# Minibinder variants against a TIGR02293 family antitoxin

The target was the antitoxin component of a toxin-antitoxin system (TIGR02293 family), possibly a single domain of it. Its binding site spanned helices and loops, with hydrophobic side chains lying among charged and polar ones.

Target sequence: MNTASTEQNTSSLSKCMVELAQGRSCASIAIPVPKVQQELRKGINACEIDSLQHFIPIPLIIGALGLTERTVKLKVANQLKLNASQSDTLLHLVRTWCKLLSFFDGHCDLLLMWLDSEARALEQTQPRLLMQTAYGRNVLLKLIDEMRVCGIA

Starting design, a helical minibinder of 93 residues: GETPLERFRREVGKYRAAAYYMGLELDLGRYIKLMARILRDGVPDVDAIVARLRREEPDLDLDLAEILAAIVKAAQRTGLRDPDAVLAFLRSQ

Structure prediction before any mutation:
């Protein structure tokens, strides 16, 4: 039996995103760049949000996508796909979440507390608000890189 | 290469930086003996460590309890099983 075809019906990107949402590396699922690009252009099925919300709080997901919870529920119920832009955003959010959670060694409660804090390095902006845009997510990724360096000193 | 103590030092530094950015005052010296006892007792997970910290220090800020618990877990994760070694390191900070 070729179990790869069953797993490819549950797309490799979907499995990778679930692993990332748990803070795990998806290096064991090497996805070629052209395949990721193709899946993003086709659109990620909105049902993936149901899987991801077990690990990433739904307000972060819908805030980044610019959708309401009601709209997400309707898309899931009708087996609709996110558009290419929303799909790219979802992947970027999941990868950002993975890196933040990994920085905190999988301590999700601590990550959530940090997201709700008023961080000095962010001019007292809550990191949670920066999760809403790609610019903000990249700022947070740079911040944790800086915190790793400061911690070595 | 890197010894368990060197890995633990890096983890402690990481959590000190996180506490600083959260605006928290992380006084490790105040909690050293409690953290060493928790490590000696082998408390298995972060939630159990947080509960133990808050039970023994009822006025402890929850945010600070989570950070202290993460440091105790870092000691376990890096392979420091000797509470006296952890105690000595934290006192040197």
């Amino acid at each position: 039996m070729n179990t790869a075809s069953t797993e490819q019906n549950t797309s490799s990107l979907s499995k990778c995103m679930v692993e990332l949402a748990q803070g795990r590396s998806c290096a064991s699922i090497a996805i070629p760049v052209p395949k990721v690009q193709q899946e993003l252009r086709k659109g990620i099925n909105a049902c993936e949000i149901d899987s991801l919300q077990h690990f990433i709080p739904i307000p972060l997901i819908i805030g980044a996508l610019g959708l309401t919870e009601r709209t997400v529920k309707l898309k899931v119920a009708n087996q609709l796909k996110l558009n290419a832009s929303q799909s790219d955003t979802l992947l970027h959010l999941v990868r950002t979440w993975c890196k933040l959670l990994s920085f905190f060694d999988g301590h999700c409660d601590l990550l959530l507390m940090w997201l709700d804090s008023e961080a000095r390095a962010l001019e007292q902006t809550q990191p949670r608000l920066l999760m809403q845009t790609a610019y903000g997510r990249n700022v947070l990724l740079k911040l944790i890189d800086e915190m790793r360096v400061c911690g070595i000193a | 290469g890197e010894t368990p103590l060197e890995r633990f030092r890096r983890e402690v530094g990481k959590y000190r930086a996180a506490a600083y950015y959260m605006g928290l005052e992380l006084d490790l010296g105040r909690y050293i003996k409690l953290m060493a006892r928790i490590l000696r007792d082998g408390v298995p997970d972060v939630d159990a460590i947080v509960a133990r910290l808050r039970r023994e220090e009822p006025d402890l800020d929850l945010d600070l309890a989570e950070i202290l618990a993460a440091i105790v877990k870092a000691a376990q994760r890096t392979g420091l099983r000797d509470p006296d070694a952890v105690l000595a390191f934290l006192r040197s900070q």

All structures and binding outcomes here were computed, and none was checked by experiment. Each variant was made from the working design, the best one up to that point, and compared with it.

## 1. Glu66 to Lys

Mutating Glu66 to Lys in binder helix 4 gave a predicted gain and was carried forward. The glutamate had rested on target Met113, close to the like charge of Asp109. Lysine instead formed a salt bridge with Asp109, so trading repulsion for attraction was the likely benefit.

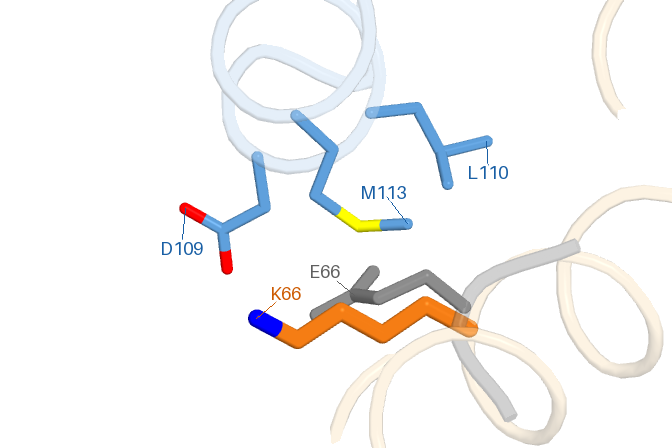
Glu66 to Lys, with the old side chain in gray, the new one in orange, and target Asp109, Leu110 and Met113 in blue. Only one of the repeated predictions is pictured each time, with dashes for its possible hydrogen bonds; the text counts only contacts that most of the models share.

## 2. Lys14 to Ser

Lys14 to Ser, in binder helix 1, caused a large predicted loss. Lysine had lain against target Phe103, hydrogen-bonded to its backbone and formed a salt bridge with Asp105. The variant could not be placed reliably on the target, probably because short, uncharged serine could not replace these interactions.

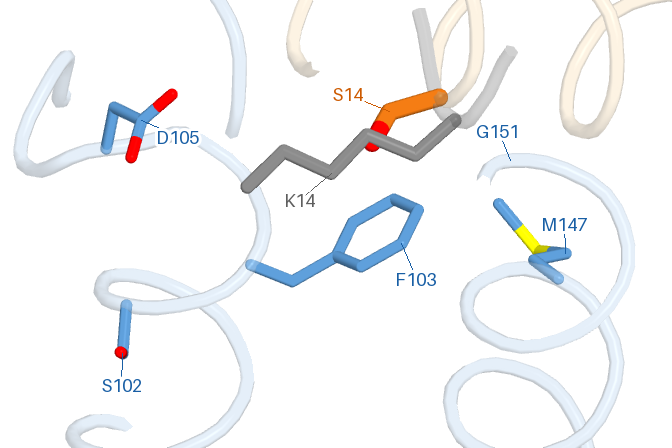
Lys14 to Ser, with target Phe103, Asp105 and Met147.

## 3. Lys66 to Thr

Predicted binding was reduced by changing binder Lys66 to Thr. Threonine touched target Leu110 and Met113 but gave up the salt bridge to Asp109, which again had binder Asp47 nearby. Positive charge seemed more useful here than the new packing, and lysine stayed.

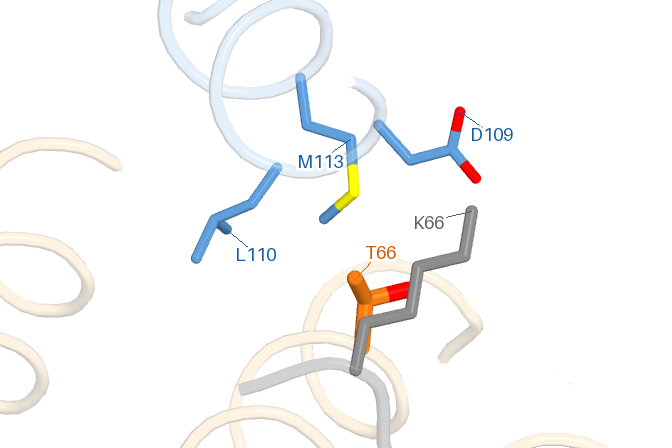
Lys66 to Thr, with target Asp109, Leu110 and Met113.

## 4. Ala18 to Leu

Ala18 to Leu, in binder helix 1, was expected to reduce affinity and was dropped. Alanine had touched only target Phe104, whereas leucine also reached Trp114 and Met147. However, binder Tyr15 lost its hydrogen bond to the Phe104 backbone, and binder Met22 lost contact with Phe104. Leucine may have fitted at its neighbours' expense.

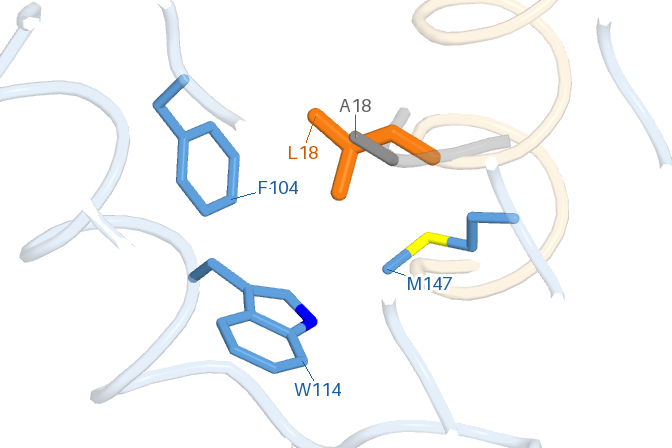
Ala18 to Leu, with target Phe104, Trp114 and Met147.

## 5. Ala18 to Ile and Ile32 to Ala

Together, the binder mutations Ala18 to Ile and Ile32 to Ala improved predicted binding, and both entered the working design. Ile18 added target Phe103 to the existing Phe104 contact, and binder Tyr15 kept its backbone hydrogen bond to the target. Position 32, in helix 2, had no lasting target contact before or after. Isoleucine's shape may have suited the aromatic patch better than leucine's, but neither mutation was tested alone.

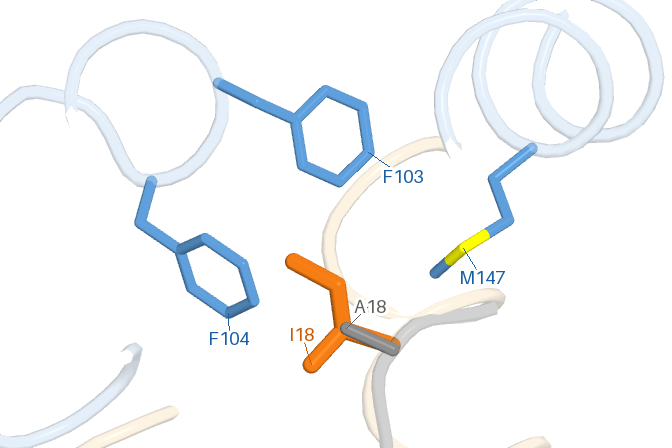
Ala18 to Ile, with target Phe103, Phe104 and Met147.

## 6. Tyr20 to Glu and Ile67 to Val

Predicted binding was essentially unchanged by Tyr20 to Glu in binder helix 1 with Ile67 to Val in helix 4, and neither was kept. Tyrosine had leaned on target Arg120, which glutamate only grazed. Isoleucine had contacted target Met113, while valine just brushed Leu110. Binder Lys66 picked up contact with Met113, possibly compensating.

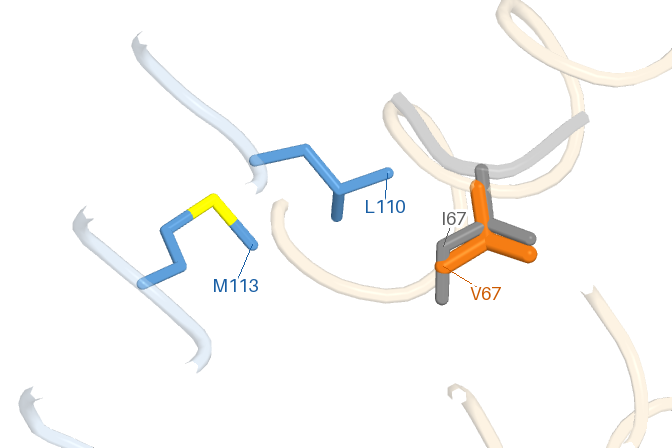
Ile67 to Val, with target Leu110 and Met113.

## 7. Tyr21 to Val

Changing Tyr21 to Val in binder helix 1 produced a predicted loss. The ring had covered target Ala121, Leu143 and Met147. Valine met Phe103, Trp114 and Met147 in a shifted pose, where binder Lys14 lost its hold on target Phe103. New hydrogen bonds to target Trp114 and His107 apparently did not make up for the missing ring.

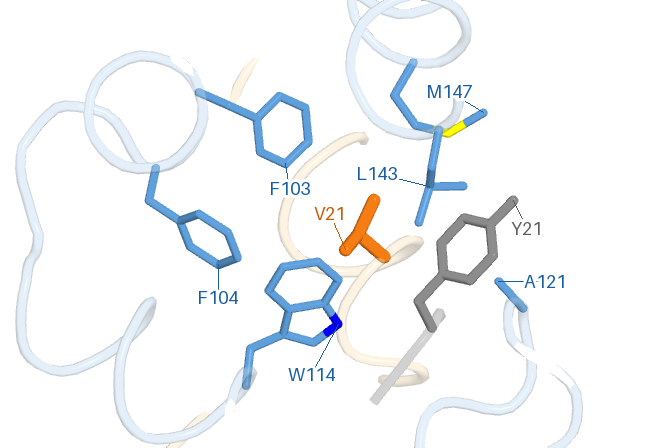
Tyr21 to Val, with target Phe103, Trp114, Ala121, Leu143 and Met147.

## 8. Ala70 to Leu

Ala70 to Leu, in binder helix 4, was expected to reduce affinity sharply. Leucine kept alanine's contact with target His107 and added Leu110, but binder Lys73 and Arg77 no longer rested against target His107 and Asp105, respectively. The extra bulk may have held the helix off this loop.

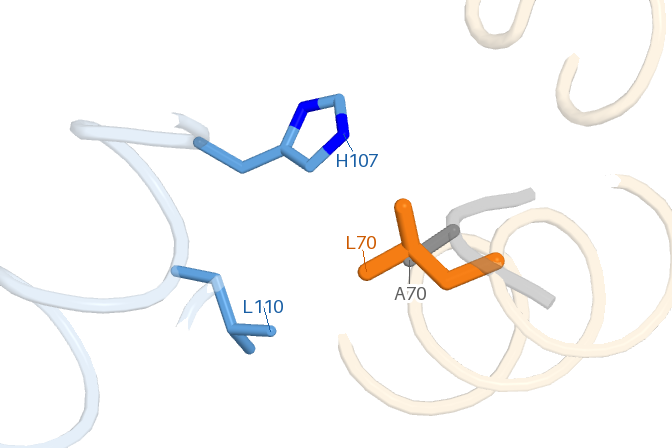
Ala70 to Leu, with target His107 and Leu110.

## 9. Ile67 to Thr

A predicted loss followed the mutation of binder Ile67 to Thr. Contact with target Met113 gave way to a glancing touch on Leu110. Valine had shown the same pattern without a loss, though alongside another mutation, so the contacts did not explain the difference. Threonine's polar hydroxyl may have been poorly suited to this hydrophobic spot.

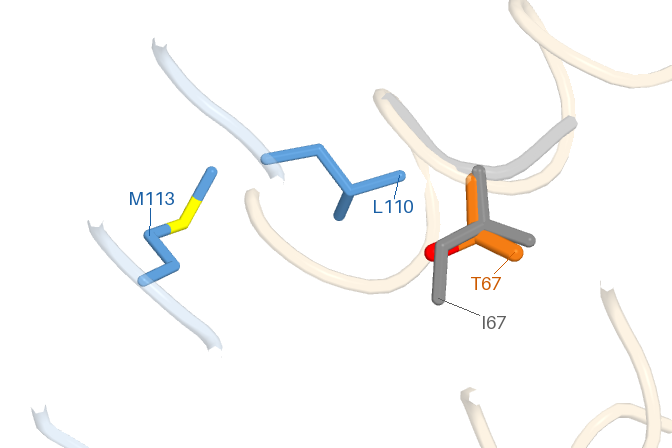
Ile67 to Thr, with target Leu110 and Met113.

## 10. Arg77 to Ala

Arg77 to Ala, in binder helix 4, left predicted binding about the same and was not adopted. Arginine's packing and salt bridge with target Asp105 disappeared, and alanine made no steady contact. The bridge seemed dispensable, perhaps because binder Lys14 and Tyr15 also engaged that aspartate.

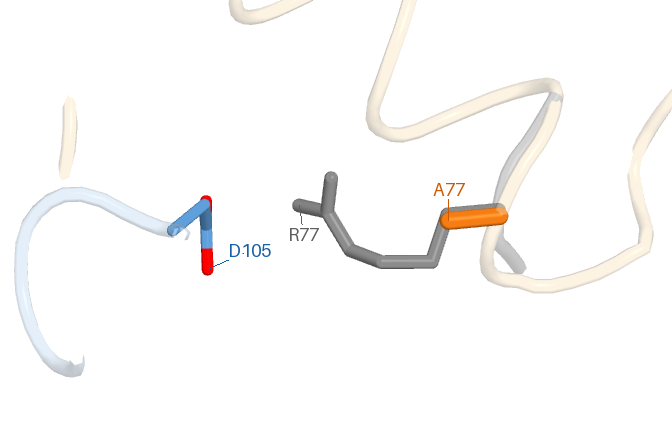
Arg77 to Ala, with target Asp105.

## 11. Met22 to His

Predicted binding was greatly reduced by Met22 to His in binder helix 1. Both side chains touched target Met113, Trp114 and Ser117, so the contacts offered no explanation. A rigid, polar ring plausibly matched this largely hydrophobic surface less well than flexible methionine.

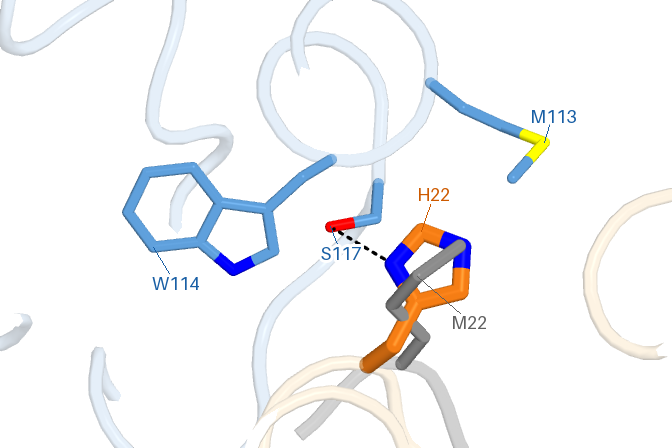
Met22 to His, with target Met113, Trp114 and Ser117.

## 12. Asp63 to Pro

Asp63 to Pro, in binder helix 4, was expected to enhance affinity and joined the working design. Proline sat against target Met113, as aspartate had. Binder Leu62 also came against Met113, and the salt bridge from Lys66 to target Asp109, which had lapsed in the preceding working design, returned. Proline may have helped by removing a charge beside methionine and stiffening the early part of the helix.

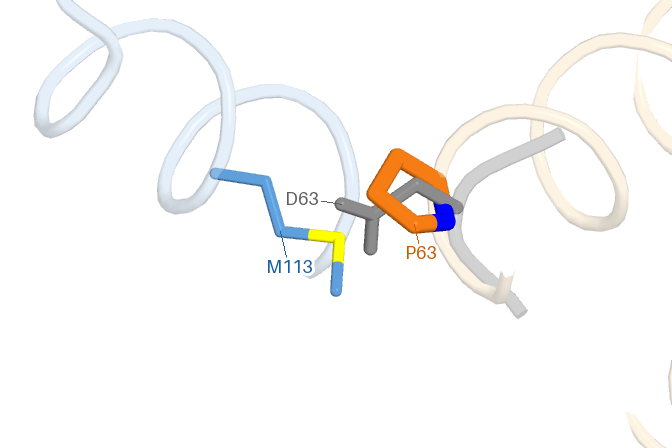
Asp63 to Pro, with target Met113.

## 13. Lys14 to Phe

Mutating binder Lys14 to Phe brought a large predicted loss. As with serine, no dependable bound arrangement emerged. A phenyl ring could supply neither the hydrogen bond to the target Phe103 backbone nor the salt bridge to Asp105, suggesting that bulk was no substitute for lysine's charged tip.

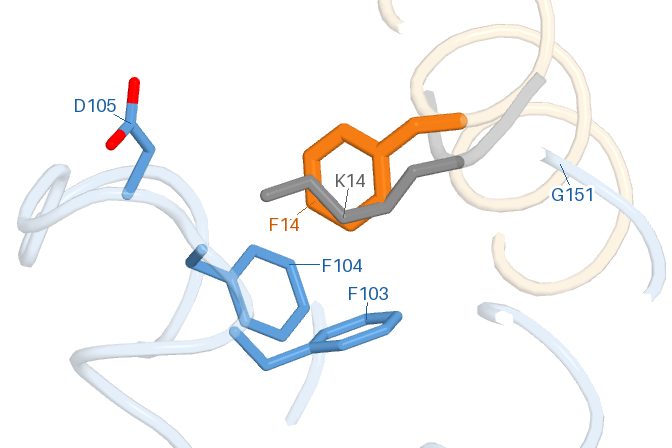
Lys14 to Phe, with target Phe103, Phe104 and Asp105.

## 14. Leu62 to Glu

Leu62 to Glu, in binder helix 4, made no appreciable difference to predicted binding, so leucine remained. Glutamate kept the contact with target Met113, perhaps through the nonpolar stem of its side chain.

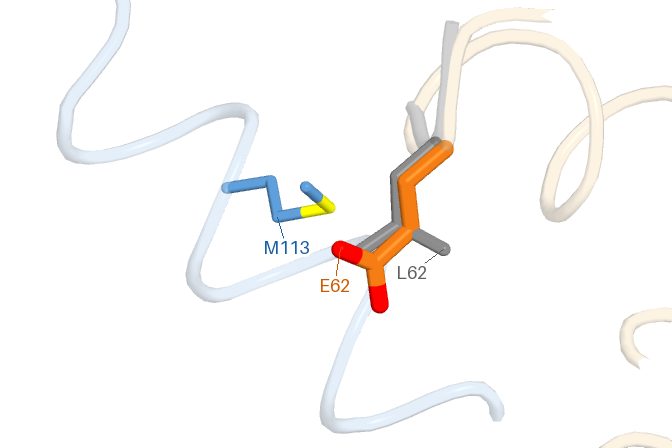
Leu62 to Glu, with target Met113.

## 15. Met22 to His

Binder Met22 to His, now in the presence of Pro63, again gave a large predicted loss. Methionine had spanned target Leu110, Met113, Trp114 and Ser117, while histidine retained only Met113 and Trp114. Binder Leu62 and Lys66 also lost contact with Met113, and binder Ile67 with Leu110. Methionine thus appeared to support the packing of helix 4 as well.

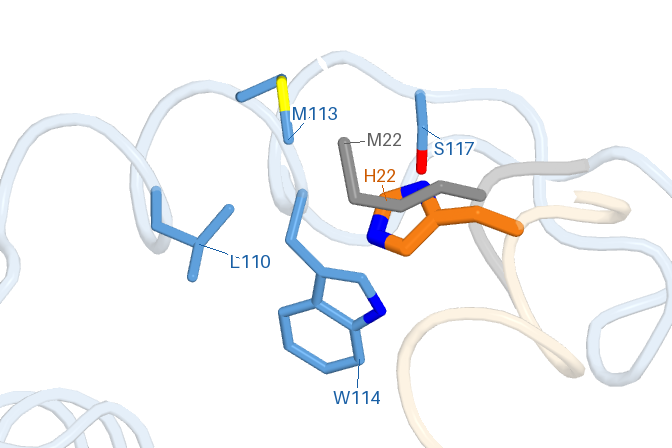
Met22 to His, with target Leu110, Met113, Trp114 and Ser117.

## 16. Ala70 to Lys

Changing binder Ala70 to Lys severely reduced predicted binding. Alanine had nestled against target His107, whereas the lysine variant could not be positioned with confidence. Taken with the leucine result, this suggested too little room for a large side chain, charged or not.

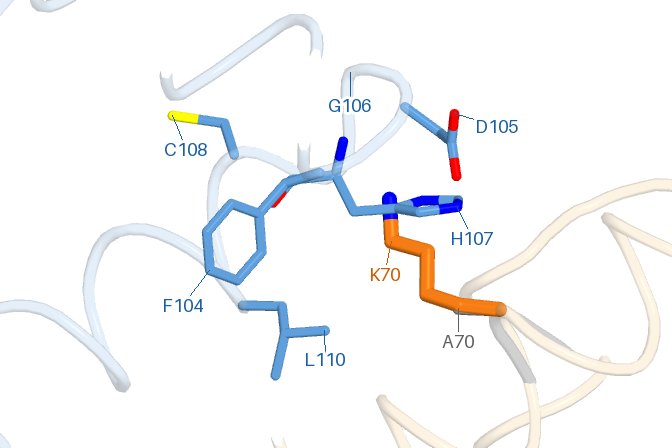
Ala70 to Lys, laid onto the working design's pose, with target Asp105, His107 and Leu110.

## The best design and what the predictions favored

Variant 12 ranked highest, with a large predicted gain over the start. It carried Ala18 to Ile, Ile32 to Ala, Asp63 to Pro and Glu66 to Lys, and its interface was modelled with confidence.

Final sequence: GETPLERFRREVGKYRAIAYYMGLELDLGRYAKLMARILRDGVPDVDAIVARLRREEPDLDLPLAKILAAIVKAAQRTGLRDPDAVLAFLRSQ

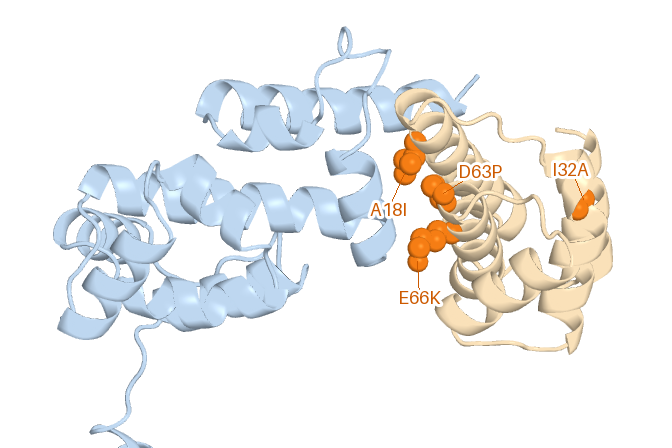
The final complex, with the target in pale blue, the binder in pale orange and side chains that differ from the start as orange spheres.

Binder helices 1 and 4 carried the interface. On helix 1, the predictions favored lysine at 14 for target Phe103 and Asp105, tyrosine at 21 over Ala121, Leu143 and Met147, and methionine at 22 against Met113 and Trp114. Isoleucine at 18 fitted the target's phenylalanines while preserving the hydrogen bonds of binder Tyr15, though its contribution was not isolated.

On helix 4, they favored proline at 63 beside target Met113, a positive charge at 66 facing Asp109, a nonpolar side chain at 67 and a small one at 70 against His107. Binder positions 20, 62 and 77 tolerated the mutations tried.

The predictions argued against removing the charge at 14, using leucine at 18, shrinking 21, placing polar groups at 22 or 67, and enlarging 70. Added contacts brought no predicted gain in the leucine variants at 18 and 70, where neighbouring interactions were lost.